# Nanobody substitutions against a CBM2 domain-containing protein

The target was a CBM2 domain-containing protein: MAVYSVVNSWSGGFQGSVEVMNHGTSPLNGWAVQWKPGTGTTIGSAWNGALTKGSDGSVTVRNVDHNRVINPDGSVTFGFTATSSGNNFPVGTIGCVG

The starting nanobody, numbered sequentially along its chain, was: QVQLQESGGGLVQSGGSLRLSCAASRNISSFPWMGWYRQAPGNQRELVASILSNGSTDYVDSVKGRFTISRDIAENTVYLQMNSLNPEDTAVYYCKGALVINGEWVHYWGKGTQVTVSS

Predicted complex (target, then binder):
């Protein structure tokens, strides 16, 4: 389960923070978050996660070595930058692939 | 600083209904995620239901069709409607919220409310 919030914004871009939560009763060993940004939004870079962009416009961020394991009721956080022509980004709109 | 306070727990007979309330000291629309957990004696605490800021909900399989999470932004409250209760639903129920403060994800828990379902 992943949820995001905009933590900083400016003309033409924003910085997002994503929390990847383990709501299960067993440790997760590896995680990935995938979504398609809205029209006019381009993901630039990411940290604490390995960013991959698909040819269909999808974006995938996978764990890095140091945050691969998420214990029950635990979470990990990754950040990203994006460019966008709009300024109103609803919080909690990223789907989860776990 | 955010405070979450649960209410609405109690003793109910099997097959009955209860509605739990979680009153927040901060505008609940600013929480990207809120959820209800429960912990029965001798068990790990488990997520029961969650609601995103866009209104999307999710449930654990054991409560699907019986429990409904909802919110009232004007009342600043998240609810858990629990129908068709059975003794296995007996637990302390906790409200939880998550949001970003100063660039950091912060989690808040309520103190819990007891739900007891008798046969």
């Amino acid at each position: 389960m992943a949820v995001y919030s905009v933590v900083n914004s400016w003309s033409g871009g924003f910085q997002g923070s994503v929390e990847v939560m383990n709501h299960g009763t067993s440790p997760l060993n590896g995680w990935a978050v995938q979504w398609k940004p809205g029209t006019g939004t381009t993901i630039g870079s990411a940290w604490n996660g390995a960013l991959t962009k698909g040819s269909d416009g999808s974006v995938t961020v996978r764990n890095v070595d140091h945050n691969r394991v998420i214990n029950p009721d635990g979470s990990v956080t990754f950040g990203f930058t994006a460019t966008s022509s709009g300024n109103n980004f609803p919080v909690g709109t990223i789907g989860c692939v776990g | 600083q955010v405070q979450l306070q649960e209410s609405g727990g109690g003793l109910v007979q099997s097959g009955g209904s209860l509605r739990l309330s979680c009153a927040a000291s901060r505008n609940i629309s600013s929480f990207p995620w809120m959820g209800w957990y429960r912990q029965a004696p001798g068990n790990q605490r488990e997520l029961v239901a969650s609601i995103l800021s866009n209104g999307s909900t999710d449930y654990v399989d054991s409560v699907k069709g019986r429990f409904t999470i909802s919110r009232d932004i004007a009342e600043n409250t998240v609810y858990l409607q629990m129908n068709s209760l059975n003794p296995e639903d007996t637990a302390v129920y906790y409200c939880k919220g998550a949001l970003v403060i100063n660039g950091e994800w912060v989690h808040y828990w309520g103190k819990g409310t007891q739900v007891t379902v008798s046969s």

Every structure and binding outcome here came from computational prediction, and none was measured experimentally.

## Design 1: p.Val100Ala

The first substitution, p.Val100Ala in CDR3, gave a predicted loss against the starting nanobody. Valine had rested against target Ser5 and Val7, and with alanine the binder could not be placed confidently. A lone methyl group was probably too small for that patch.

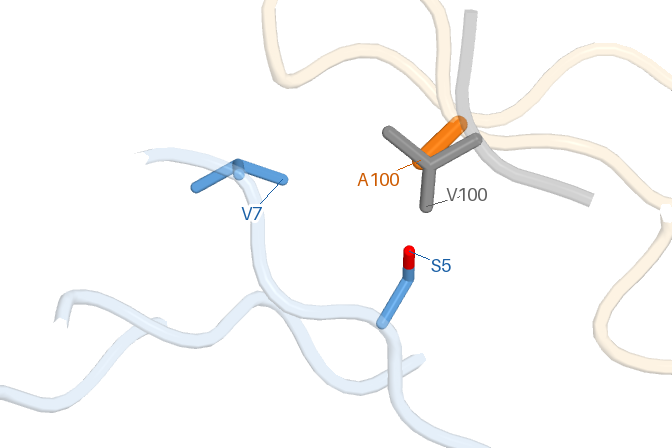
Binder p.Val100Ala is shown beside target Ser5 and Val7, with the old side chain gray, the new one orange and target residues blue. Here and below, any dashes link polar atoms that lie close in one sampled model; the discussion ignores those that don't recur across predictions.

## Design 2: p.Pro32Val and p.Trp105Met

Combining p.Pro32Val in CDR1 with p.Trp105Met in CDR3 reduced predicted binding relative to the start. Pro32 had only grazed the target, whereas Trp105 had covered target Val3, Tyr4, Ser5 and Glu19 and hydrogen-bonded to Ser17. No reliable complex emerged. Losing the tryptophan seemed the likelier cause, though neither change was isolated.

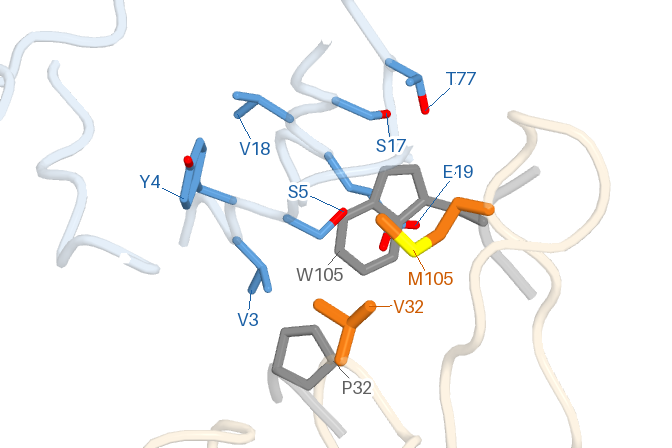
Binder p.Trp105Met and p.Pro32Val appear with target residues including Val3, Ser5, Ser17 and Glu19.

## Design 3: p.Val100Thr and p.Gly103Tyr

With p.Val100Thr and p.Gly103Tyr, both in CDR3, the nanobody was predicted to bind better, making this the best design so far. Threonine, shaped like valine but carrying a hydroxyl, kept the packing against target Ser5 and Val7 and added a hydrogen bond to Ser5. Where glycine had made no lasting contact, tyrosine reached target Val7, Asn8 and Gln15 and hydrogen-bonded to Asn8. Binder His107 stopped packing against target Glu19. Either substitution could have supplied the gain, and both were carried forward.

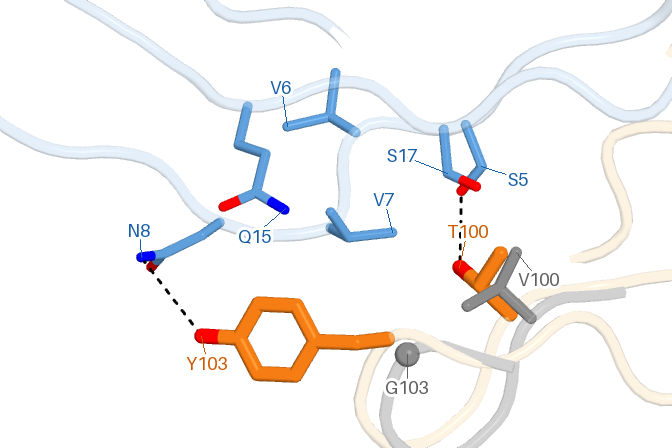
Binder p.Val100Thr and p.Gly103Tyr are drawn near target Ser5, Val7, Asn8 and Gln15.

## Design 4: p.Trp105His

The predicted effect of p.Trp105His was strongly negative. In the best design so far, tryptophan spanned target Val3, Tyr4, Ser5, Ser17, Glu19 and Thr77. Histidine left the binding arrangement uncertain, suggesting that a smaller, more polar ring could not cover these strands.

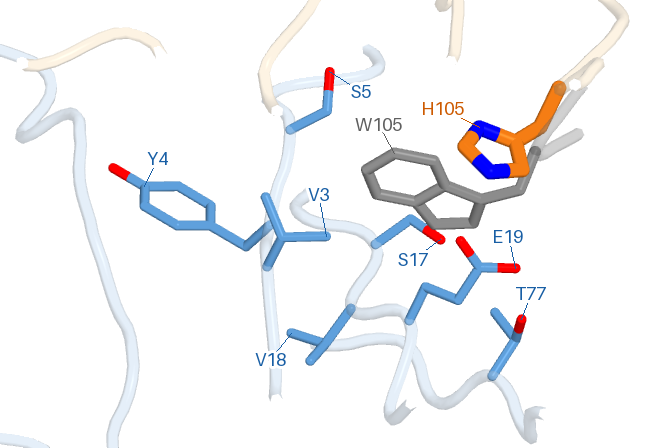
Binder p.Trp105His is overlaid on the earlier pose, near target Val3, Tyr4, Ser17 and Glu19.

## Design 5: p.Asn54Ser, p.Tyr103Gly and p.Trp105Leu

Together, p.Asn54Ser in CDR2, p.Tyr103Gly and p.Trp105Leu produced a large predicted loss. Asn54 had merely brushed target Val91 and Gly92, but the two aromatics had provided broad packing and hydrogen bonds to target Asn8 and Ser17. Their removal plausibly explained why no convincing complex was found.

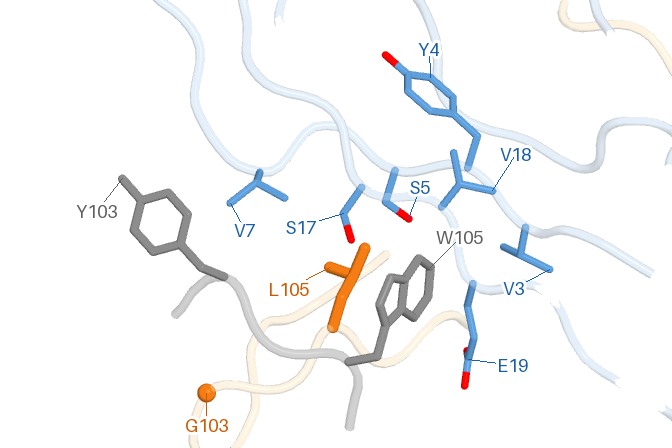
Binder p.Trp105Leu and p.Tyr103Gly appear with target residues including Val3, Val7, Ser17 and Glu19.

## Design 6: p.Trp105Lys

On its own, p.Trp105Lys was predicted to be strongly deleterious. You might have expected lysine to pair with target Glu19, but the binder found no dependable position. A flexible, charged chain apparently could not replace the flat indole and its hydrogen bond to target Ser17.

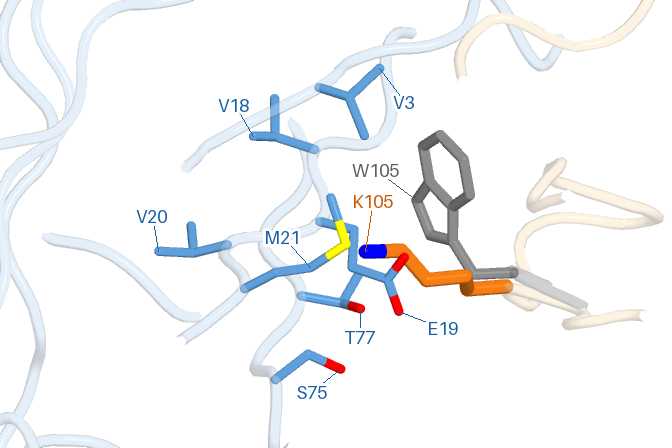
Binder p.Trp105Lys is laid onto the earlier pose, near target Val3, Glu19, Met21 and Thr77.

## Design 7: p.Leu52Ile, p.Thr100Val and p.Tyr103Gly

Next came p.Leu52Ile in CDR2, p.Thr100Val and p.Tyr103Gly, and predicted binding was reduced. Leucine had touched target loop residues Gly92 and Thr93, while isoleucine kept only Thr93. Val100 preserved the packing but lacked the hydrogen bond to target Ser5, and Gly103 gave up the tyrosine's contacts. Undoing the earlier CDR3 pair probably accounted for much of the loss.

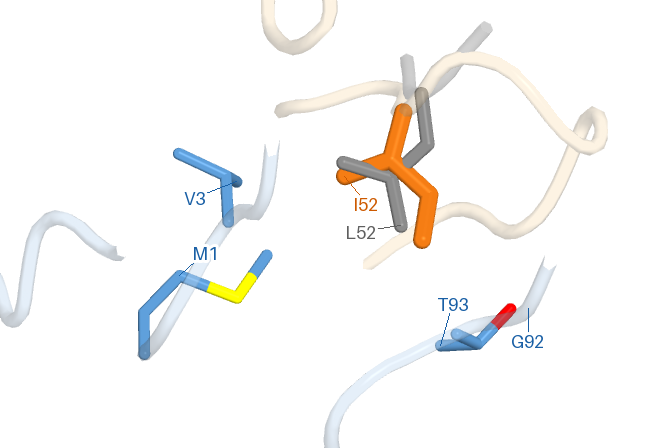
Binder p.Leu52Ile is shown with target Met1, Val3, Gly92 and Thr93.

## Design 8: p.Leu52Tyr and p.Trp105Arg

The design carrying p.Leu52Tyr and p.Trp105Arg was predicted to bind far worse. Its geometry was too uncertain to show what replaced leucine's contacts with the target loop or tryptophan's with the strands. Arginine may have shared lysine's shortcomings, although the bulky tyrosine could also have contributed.

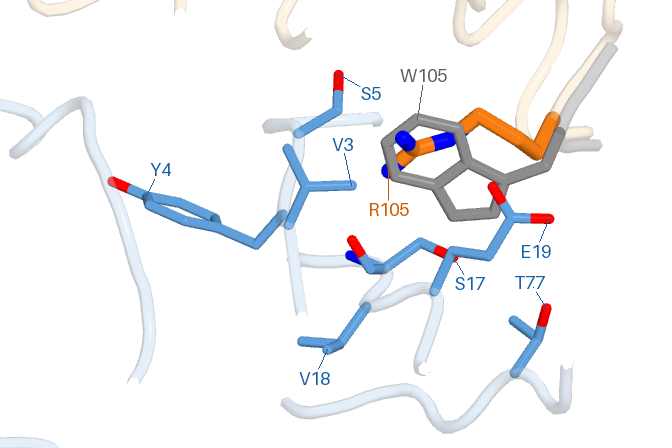
Binder p.Trp105Arg is superimposed on the earlier pose, beside target Val3, Ser17, Glu19 and Thr77.

## Design 9: p.Pro32Ala

Back in CDR1, p.Pro32Ala brought a predicted gain and joined Thr100 and Tyr103 in the best design so far. Like proline, alanine only skimmed target Val3, Tyr4 and Ser5, and binder Trp105 lost its contact with target Thr77. The contacts did not explain the gain; perhaps removing proline's backbone constraint helped the loop settle.

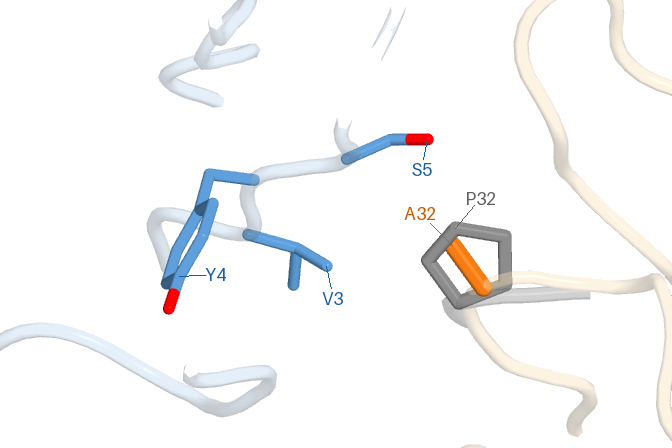
Binder p.Pro32Ala is drawn beside target Val3, Tyr4 and Ser5.

## Design 10: p.Leu52Asp and p.Thr100His

Pairing p.Leu52Asp with p.Thr100His had a strongly negative predicted effect, leaving no trustworthy placement. Aspartate put a charge where leucine had lain against target Gly92 and Thr93, and histidine put a ring where threonine had fitted against target Ser5 and Val7. Either could have disrupted the interface.

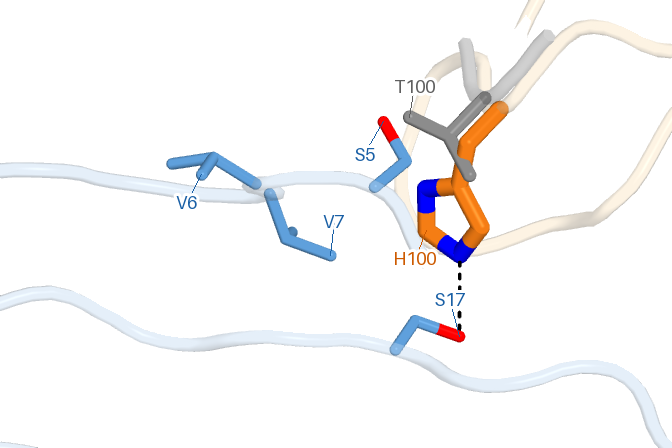
Binder p.Thr100His appears with target Ser5, Val6, Val7 and Ser17.

## Design 11: p.Leu52Ile and p.Thr100Ser

With p.Leu52Ile and p.Thr100Ser, predicted binding was greatly reduced, and the complex was poorly defined. Serine retained a hydroxyl but lacked threonine's methyl group, which may have mattered for packing against target Val7. Ile52 had allowed a defined complex in design 7, so suspicion fell on serine, though the backgrounds differed.

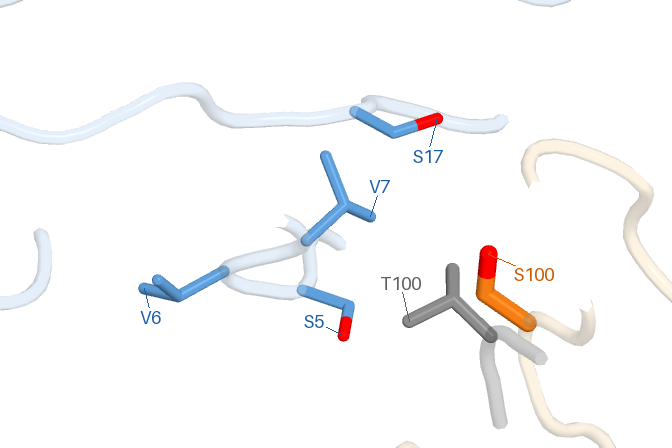
Binder p.Thr100Ser is shown near target Ser5, Val6, Val7 and Ser17.

## Design 12: p.Ala32Leu

The substitution p.Ala32Leu was predicted to be deleterious. Leucine pressed against target Ser5, which alanine had hardly reached, while binder Trp33 and Trp105 gained contacts with target His23 and Thr77, respectively. So the design with added contacts fared worse, possibly because this position suited a small side chain.

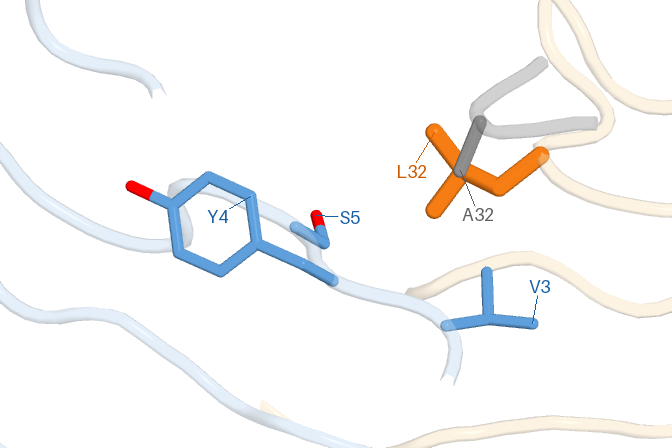
Binder p.Ala32Leu appears beside target Val3, Tyr4 and Ser5.

## Design 13: p.Asp58Lys

In CDR2, p.Asp58Lys was predicted to be roughly neutral and was not kept. Aspartate had made no consistent contact, and lysine only brushed target Thr93, while binder Leu52 gained packing against target Val3. The charge reversal seemed too peripheral to matter here.

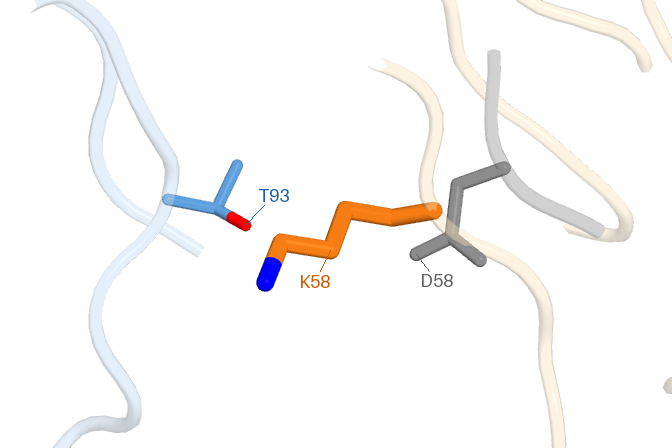
Binder p.Asp58Lys is drawn with target Thr93.

## Design 14: p.Ala98Arg, p.Thr100Val and p.Tyr103Gly

Three CDR3 substitutions, p.Ala98Arg, p.Thr100Val and p.Tyr103Gly, added up to a predicted loss. Unlike alanine, arginine reached the target, forming a salt bridge with Glu19 and leaning on Met21. However, the hydrogen bond to target Ser5 and the tyrosine's contacts disappeared, and binder Trp33 lost its packing against target Met21. Those losses may have masked any benefit from arginine.

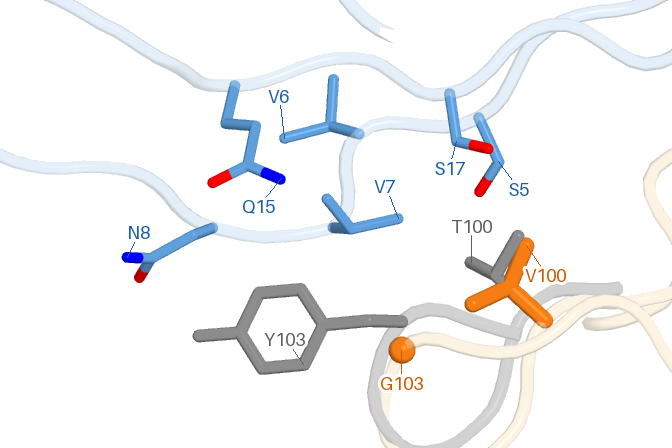
Binder p.Thr100Val and p.Tyr103Gly are shown near target Ser5, Val7, Asn8 and Gln15.

## Design 15: p.Thr100Lys

Introducing p.Thr100Lys sharply reduced predicted binding, and no credible docking remained. Threonine had combined a hydrogen bond to target Ser5 with close packing against Val7. Lysine was probably too long, and its charge ill suited to a partly nonpolar patch.

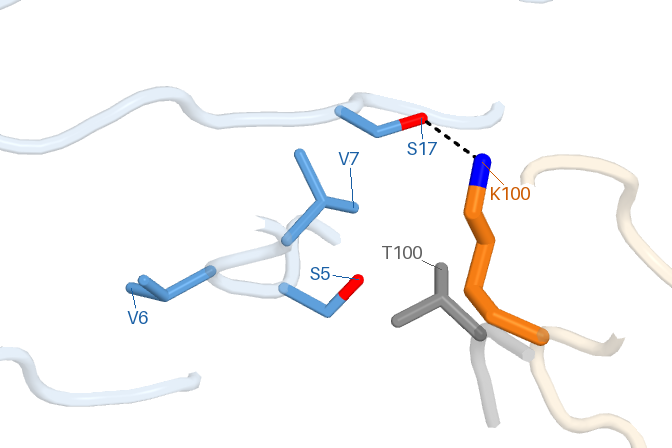
Binder p.Thr100Lys appears near target Ser5, Val6, Val7 and Ser17.

## Design 16: p.Tyr103Thr

For p.Tyr103Thr, the predicted effect was negative. Threonine still met target Val7 but lost the packing against Asn8 and Gln15 and the hydrogen bond to Asn8. Because this design isolated position 103, it supported a contribution from tyrosine itself, probably through its longer reach.

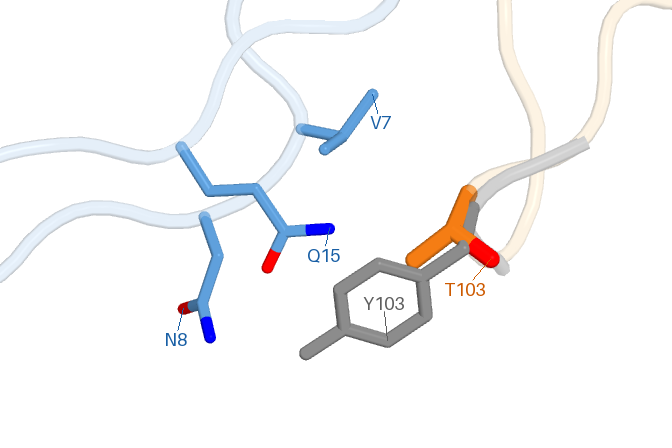
Binder p.Tyr103Thr is drawn with target Val7, Asn8 and Gln15.

## Design 17: p.Leu52Val, p.Asp58Lys and p.Ala98His

The combination of p.Leu52Val, p.Asp58Lys and p.Ala98His improved predicted binding and became the best design so far. Val52 kept contact with target Gly92 but released Thr93, Lys58 lay against target Met1, and His98 hydrogen-bonded to target Glu19, which alanine had not engaged.

Elsewhere, binder Ala32, Trp33 and Trp105 gained packing against target Val3, His23 and Val18, respectively, while binder Tyr37 lost its hydrogen bond to target His23. Lys58 alone had been neutral, so the gain likely required at least one of its companions, but none could be credited individually.

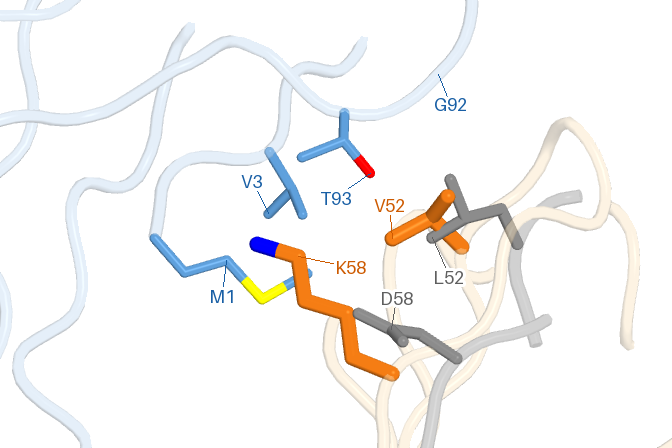
Binder p.Leu52Val and p.Asp58Lys appear with target Met1, Val3, Gly92 and Thr93.

## Design 18: p.Thr100Arg

With p.Thr100Arg, the nanobody was predicted to bind far worse than the best design so far. Threonine's fit against target Ser5 and Val7 gave way to an unresolved arrangement. As with lysine, the site appeared unable to accommodate a long, charged side chain.

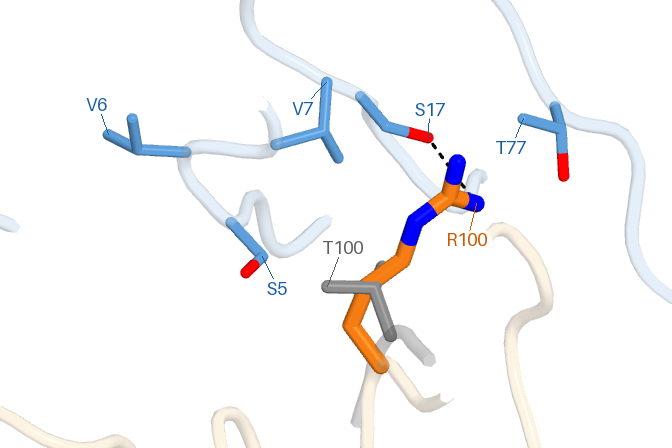
Binder p.Thr100Arg is shown near target Ser5, Val7, Ser17 and Thr77.

## What the predictions favored

The overall best was design 17: QVQLQESGGGLVQSGGSLRLSCAASRNISSFAWMGWYRQAPGNQRELVASIVSNGSTKYVDSVKGRFTISRDIAENTVYLQMNSLNPEDTAVYYCKGHLTINYEWVHYWGKGTQVTVSS

It carried p.Pro32Ala, p.Leu52Val, p.Asp58Lys, p.Ala98His, p.Val100Thr and p.Gly103Tyr. It was predicted to bind far better than the start, with moderate confidence in the modelled interface.

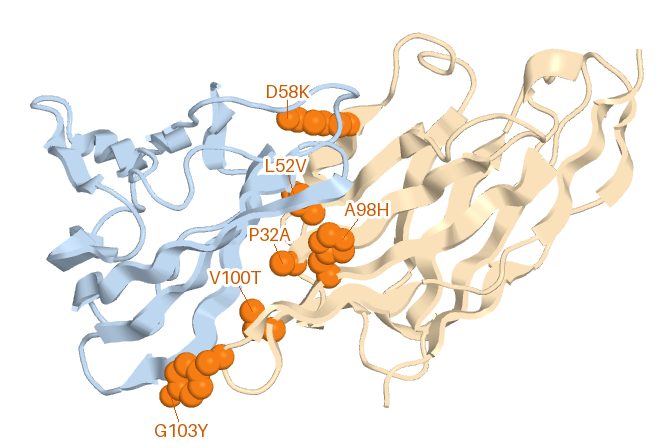
The whole final complex shows the target in pale blue and the binder in pale orange, with side chains that differ from the start as orange spheres.

The predictions favored a CDR3 that combined packing with hydrogen bonds across the target's strands. That meant tryptophan at 105 over target Val3 to Ser5 and Ser17 to Glu19, tyrosine at 103 reaching target Asn8 and Gln15, and a compact, beta-branched residue at 100. Threonine there added a hydrogen bond to target Ser5, although its advantage over valine was never isolated.

Around that core, they favored a small alanine at binder position 32 and, as a group, Val52, Lys58 and His98. Binder Trp33 covered target Met1, Val3, Met21 and His23, framework Leu47 met target His23, and binder His107 engaged target Glu19, but these three were never varied.

The predictions argued against replacing binder Trp105, shortening Tyr103, putting leucine at 32, or giving position 100 a smaller or a long, charged side chain. Extra contacts, even a salt bridge, did not guarantee a predicted gain.